# Substitutions in a minibinder against a CHAP domain-containing protein

The target is a CHAP domain-containing protein from Lacihabitans soyangensis.

Target sequence: MLSDSRVAVIEVAKKDVGLIEGKSNTGFTQKYAQRWNEAHPKGKLALNSAYCGLAVWYWYRGAGLDPNISFSPRALNWKTNCVKPVSFFGLTIKDIEGIPMASAVVYKNSWGNHVGLFEKAIMADIYTYEGNTSSARSVTKYPSRKEGVFYLKTSVNNKDLKPIYYCDCIKQSKAI

Starting binder sequence: NEMEELKKLIEELKKLVEEAKKKGIKDMKKMKELNKKIFKAAEKLGKEANEAALEFFDLDDEVDELEFQ

In silico complex, binder last:
Amino acid sequence: MLSDSRVAVIEVAKKDVGLIEGKSNTGFTQKYAQRWNEAHPKGKLALNSAYCGLAVWYWYRGAGLDPNISFSPRALNWKTNCVKPVSFFGLTIKDIEGIPMASAVVYKNSWGNHVGLFEKAIMADIYTYEGNTSSARSVTKYPSRKEGVFYLKTSVNNKDLKPIYYCDCIKQSKAI
Amino acid sequence: NEMEELKKLIEELKKLVEEAKKKGIKDMKKMKELNKKIFKAAEKLGKEANEAALEFFDLDDEVDELEFQ
């Protein structure tokens, strides 16, 4: 059951890889806030809202799961709603490689937090599906820098976008 | 000892955040300096500081919120 759900979420996220923004948080990427608003008629968001957390939520919903994220889809709320968050500090390579597939990974950068959907790790590199980010970390190379939804590789030692904790959202999700 | 120092730094940050919320006195420079110190100390202590790091991440989020008020 849980293993099948993990793969299902990842498969939904894969379908969005390569969605490119024309302008930040506009165009086709607004579907994330649209889906949120359908499920939260009393807590609607602007269609151009920052969507990194909305994307992870959207991928869970596409797999028939409610990851139990309430109030706001912002990256910082993924810890607030997490039953058992785990800090990245001091994790060994084995610990990192053991992070459950479909976990939410929260990063710290110079202006706040960012969140992505964890697939796997190879040594100190984590591989994630993320929206509302640039193609700079993308496994697939783009001719020029794009903004959108990508499959990304990030070192756990990256100082500009540092993974700080993860949440195994599958274990707290409800079937819809 | 190092864990006690980390906890003292976190408590100091809590006090600054509470003062900002209650009195509107925002020492953003000091809060950001404490953020950096706490981040480095928690990272250095590793798994031993897991609970303290998670608590700090909440305060770090509050500092971000205060900056944009």
């Amino acid at each position: 059951m849980l293993s099948d759900s993990r793969v299902a979420v990842i498969e939904v996220a894969k379908k969005d890889v390569g969605l490119i923004e024309g302008k930040s948080n506009t165009g086709f990427t607004q579907k994330y806030a649209q889906r949120w608003n359908e499920a939260h008629p009393k807590g609607k968001l602007a269609l151009n809202s920052a969507y990194c957390g909305l994307a992870v939520w959207y991928w869970y919903r596409g797999a028939g799961l409610d990851p139990n994220i309430s109030f706001s889809p912002r990256a910082l709320n993924w810890k607030t709603n997490c039953v058992k968050p785990v800090s990245f500090f001091g994790l060994t390579i084995k610990d990192i490689e053991g992070i459950p597939m479909a976990s939410a990974v929260v990063y710290k950068n110079s202006w706040g937090n960012h969140v992505g959907l964890f697939e796997k790790a190879i040594m100190a590199d984590i591989y994630t599906y993320e929206g509302n980010t640039s193609s700079a970390r993308s496994v697939t190379k783009y001719p020029s820098r794009k903004e959108g939804v990508f499959y990304l590789k990030t070192s756990v030692n990256n100082k500009d976008l540092k993974p700080i904790y993860y949440c195994d959202c599958i274990k707290q999700s409800k079937a819809i | 000892n190092e864990m006690e120092e980390l906890k003292k730094l976190i408590e100091e940050l809590k006090k600054l955040v509470e003062e900002a919320k209650k009195k509107g006195i925002k020492d953003m420079k000091k809060m950001k300096e404490l953020n950096k110190k706490i981040f480095k100390a928690a990272e250095k202590l590793g798994k031993e500081a897991n609970e303290a790091a998670l608590e700090f991440f909440d305060l770090d989020d509050e500092v971000d919120e205060l900056e944009f008020q």

All structures and effects here are computed rather than measured, and real binding may differ.

Mutant 1. If A42K and D60N are made in the starting binder, our first template, binding is predicted to be far poorer. A42 rests against target F89, and D60 forms a salt bridge with target K108. Lysine brings bulk and charge to the aromatic ring, while asparagine gives up the charge pairing. The mutant has no reliable docked position, so either could be responsible.

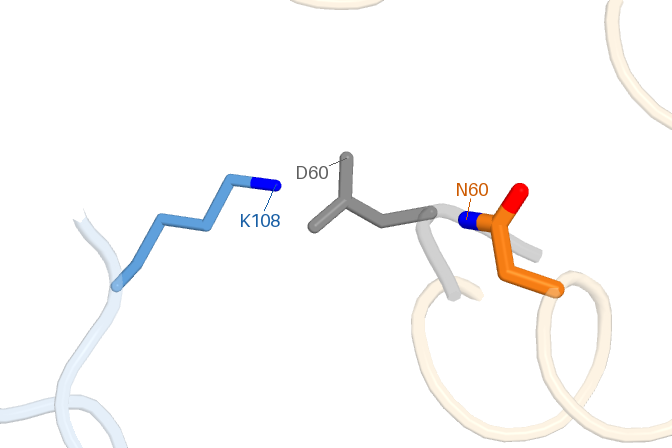
D60N beside target K108, overlaid on the template's pose, with the old side chain gray, the new one orange and target residues blue. Throughout, dashed lines are the polar contacts of just the one model drawn; the text follows the consensus of the predictions, so the two can differ.

Mutant 2. If A42Q and E43T are introduced, binding is expected to weaken sharply. Both original residues touch target F89, and E43 also pairs with target K162. Glutamine may crowd the ring, and the short, neutral threonine cannot form that salt bridge.

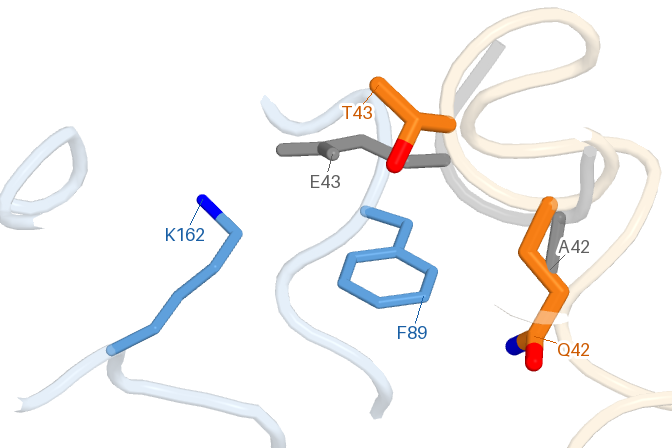
A42Q and E43T overlaid on the template's pose, with target F89 and K162.

Mutant 3. Should E43Q and G46E be adopted, the target is predicted to be held much more weakly. Glutamine keeps the length of E43 but lacks its charge for target K162. G46, in a binder loop, grazes target F89 and G90, where a glutamate may not fit.

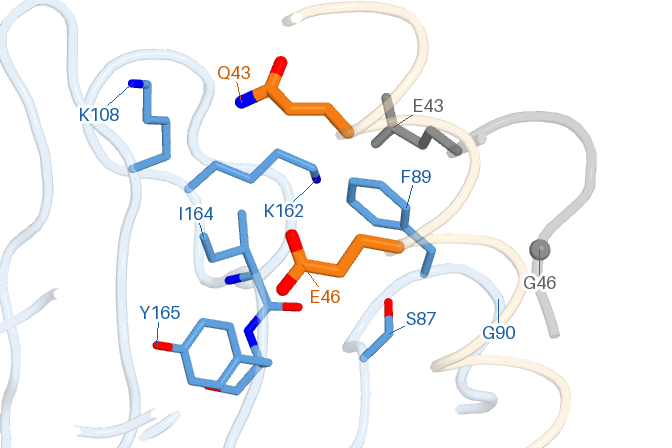
E43Q and G46E overlaid on the template's pose, near target F89, G90 and K162.

Mutant 4. With L54I and F57P in place, the modelled binder grips the target far more loosely. L54 lies against target K79, P85 and S87, and F57 against target F89, I164 and Y165. Proline removes the aromatic ring and probably disrupts the binder's third helix, obscuring any effect of isoleucine.

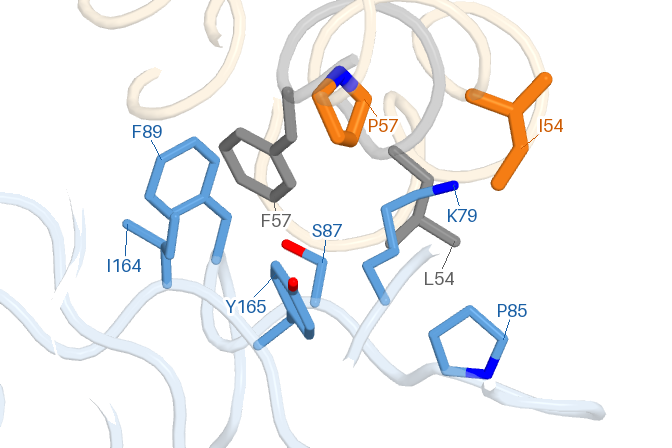
L54I and F57P overlaid on the template's pose, with target K79, P85, S87, F89, I164 and Y165.

Mutant 5. If L54V and E65D are made, binding is likely to be much poorer. Each substitution shortens a side chain by one carbon. Valine may fall short of target P85 and S87, and aspartate may miss the salt bridge that E65 makes with target R74.

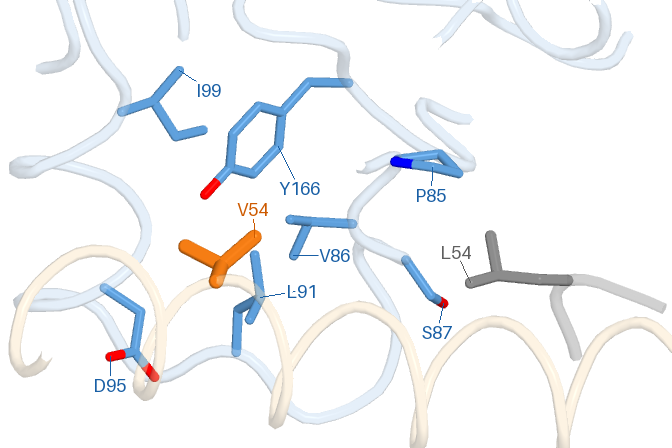
L54V overlaid on the template's pose, near target P85, V86 and S87.

Mutant 6. If D58K and F68Y are introduced, predicted binding stays about the same. D58 forms a salt bridge with target K79, whereas K58 makes no lasting contact. Binder D61 takes over the pairing with K79, which may explain why the charge reversal is tolerated. Y68 only brushes target R74, where F68 had no stable partner. The template is unchanged.

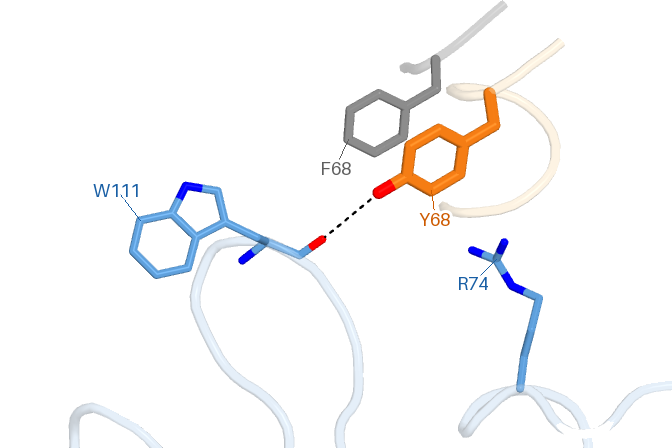
F68Y with target R74 and W111.

Mutant 7. Should K47R and D58S be adopted, the target is expected to be held far more weakly. K47 lies along target G90 and L91 and pairs with target D95. Arginine keeps the charge, but its broader tip may fit badly. Serine loses the salt bridge to target K79, although mutant 6 shows that this loss can be absorbed.

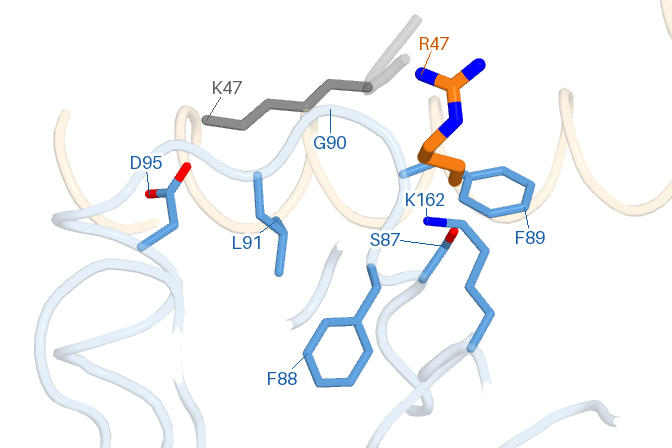
K47R overlaid on the template's pose, near target G90, L91 and D95.

Mutant 8. Once E43D and K47P are in place, the binder is predicted to bind much more loosely. Aspartate has less reach toward target F89 and K162. Proline cannot pair with target D95, so two salt bridges are at risk together.

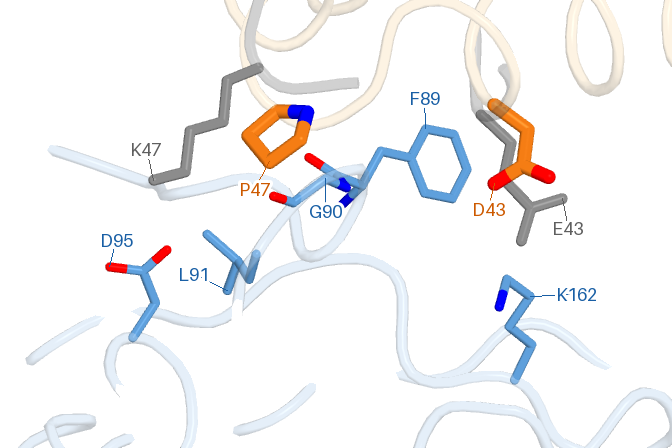
E43D and K47P overlaid on the template's pose, with target F89, G90, L91, D95 and K162.

Mutant 9. If D58L and D61N are made, binding is likely to be far poorer. In the template, D58 pairs with target K79 and D61 hydrogen-bonds to target N113. With both acids gone, the backup seen in mutant 6 is unavailable, which suggests that this stretch needs at least one negative charge.

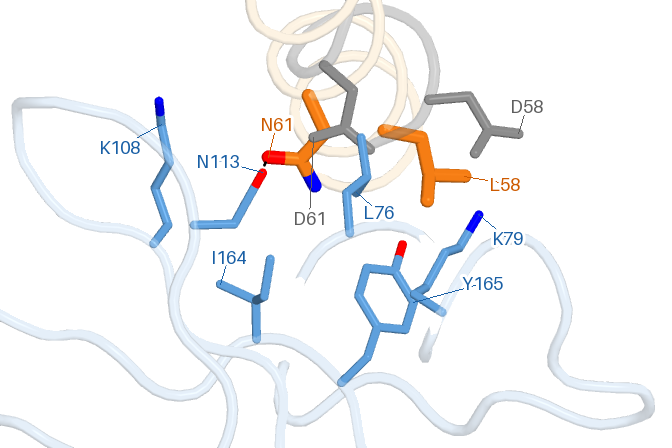
D58L and D61N with target L76, K79, K108 and N113.

Mutant 10. If N50L and F68L are introduced, computed binding weakens greatly. N50 hydrogen-bonds to the backbone of target S87, which a leucine side chain cannot do. F68 has no persistent target contact, making the lost hydrogen bond the likelier cause.

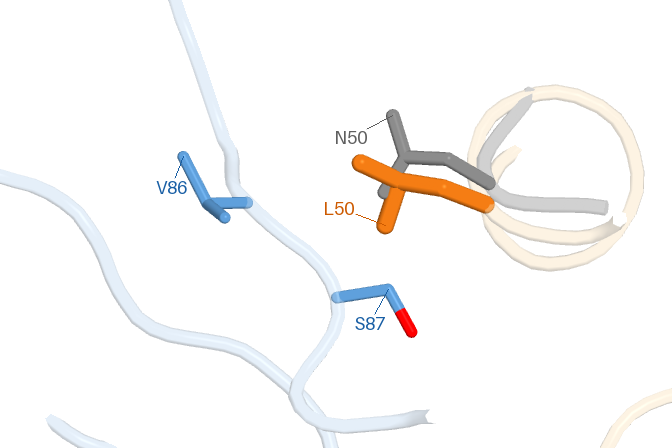
N50L overlaid on the template's pose, with target V86 and S87.

Mutant 11. Should E2M and E65M be adopted, the target is predicted to be held much more weakly. E2, in the binder's first helix, makes no regular contact with the target. Methionine at 65 gives up the salt bridge to target R74, but the pair does not reveal which substitution matters.

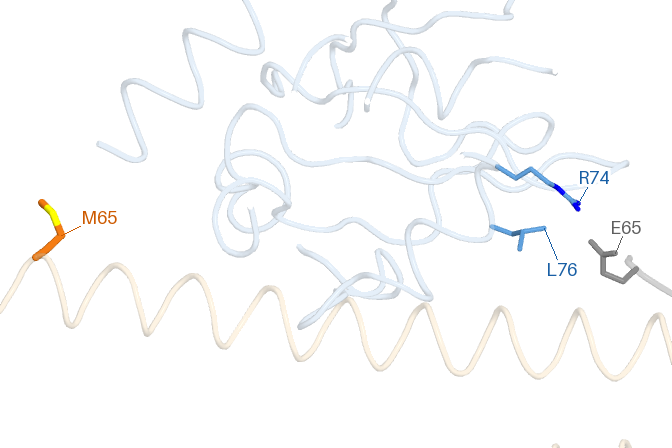
E65M overlaid on the template's pose, with target R74 and L76.

Mutant 12. With K8R and F57L in place, the binder is expected to bind far more loosely. K8R is a conservative change at a position without lasting target contacts. Suspicion therefore falls on F57L, since leucine is still hydrophobic but offers no flat ring to target F89, I164 and Y165.

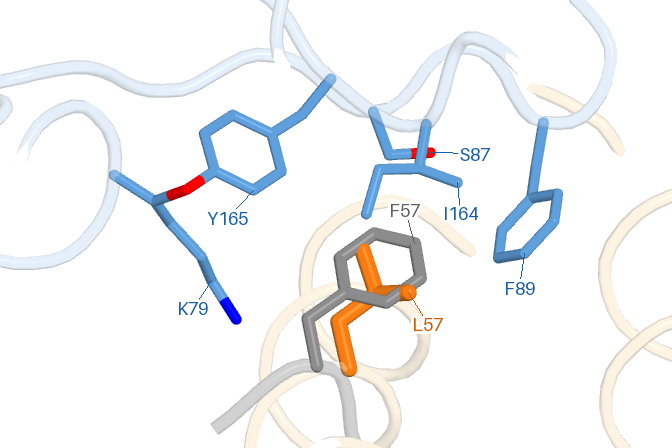
F57L with target F89, I164 and Y165.

Mutant 13. If N35S and N50Q are made, binding is predicted to be far better. Q50 keeps the hydrogen bond to the backbone of target S87 and now also nestles against that residue, plausibly thanks to its extra carbon. Position 35 has no stable contact before or after, though an indirect contribution remains possible. The gain comes despite binder K32 now lying near the similarly charged target K108. This mutant becomes the template.

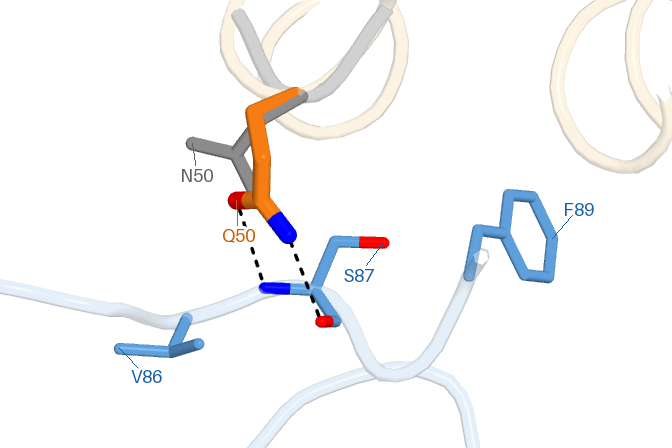
N50Q with target V86, S87 and F89.

Mutant 14. If K47L and F57L are introduced into the new template, binding is expected to weaken sharply. Leucine at 47 cannot replace the salt bridge to target D95, and leucine at 57 again takes the ring away from target F89, I164 and Y165. Both mutants carrying F57L fare badly, though neither isolates it.

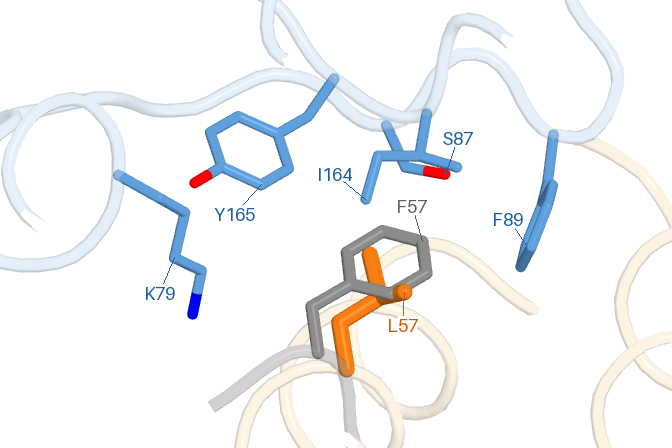
F57L with target K79, S87, F89, I164 and Y165.

Mutant 15. Should A42L and E43R be adopted, the modelled hold on the target is far weaker. Leucine is the third larger residue tried at 42, and its being nonpolar hints that space beside target F89 is limiting. However, arginine at 43 also puts a positive charge against target K162, which could suffice on its own.

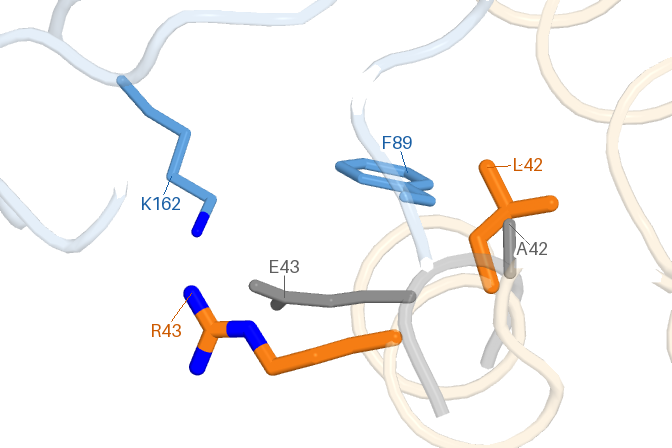
A42L and E43R overlaid on the template's pose, with target F89 and K162.

Mutant 16. Once L54R and E65S are in place, the binder is predicted to bind much more loosely. In this template, E65 no longer has a steady partner, while L54 still sits against target P85 and S87. A long, charged arginine in that snug position is the more plausible cause.

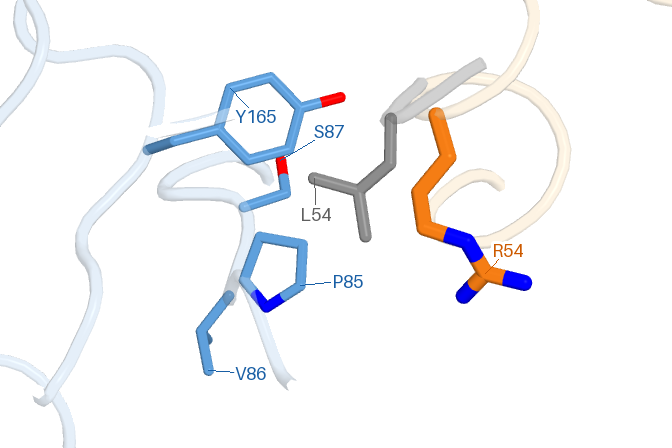
L54R with target P85, V86, S87 and Y165.

Mutant 17. If E65M and F68K are made, binding is likely to be better. M65 lightly touches target R74, and K68 skims target W111 much as F68 does. Elsewhere, binder L54 gains a backbone hydrogen bond to target K79, so the helix may settle differently, but the substituted side chains explain little directly. Unlike in mutant 11, E65M here has a different partner substitution and no steady salt bridge to lose. Both changes are kept.

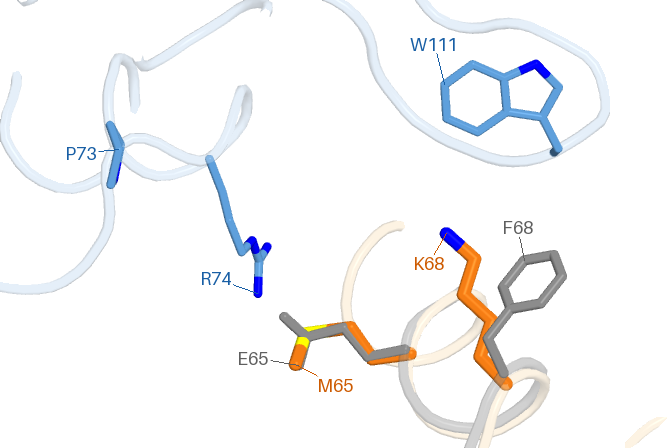
E65M and F68K with target P73, R74 and W111.

The best design is mutant 17, which carries N35S, N50Q, E65M and F68K. Its interface is modelled with confidence, and it is predicted to bind far better than the starting binder.

Final binder sequence: NEMEELKKLIEELKKLVEEAKKKGIKDMKKMKELSKKIFKAAEKLGKEAQEAALEFFDLDDEVDMLEKQ

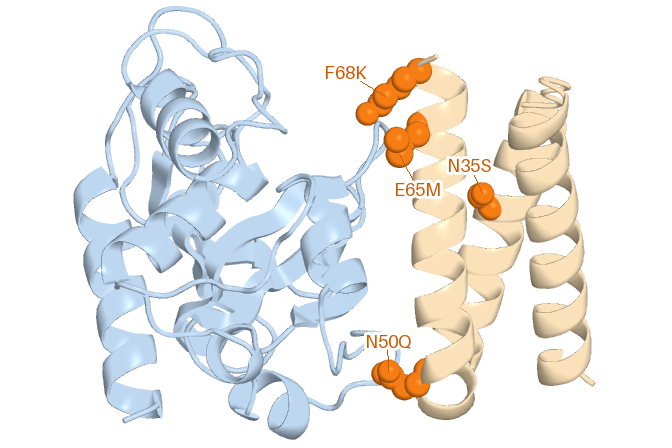
The final complex, with the target pale blue, the binder pale orange and side chains that differ from the start as orange spheres.

The predictions favor a nonpolar core around target F89, formed by binder F39, A42, A53 and F57, with the two phenylalanines also covering target I164. They favor a small residue at 42, an aromatic ring at 57 and leucine at 54, against target P85 and S87. At 50, they favor an amide that can hydrogen-bond to the target S87 backbone, with glutamine adding packing.

Around this core, the favored charges complement the target's: binder E43 with target K162, K47 with D95, D58 with K79, D60 and D64 with K108, and D61 with R74. Positions 65 and 68 lie at the fringe and can accept methionine and lysine.

The predictions disfavor bulk at 42 or 46, proline at 47 or 57, leucine at 50 or 57, replacing E43, K47 or L54 even with similar residues, and removing the acids at 58 and 61 together. Since every mutant carries two substitutions, these preferences for single positions remain inferences.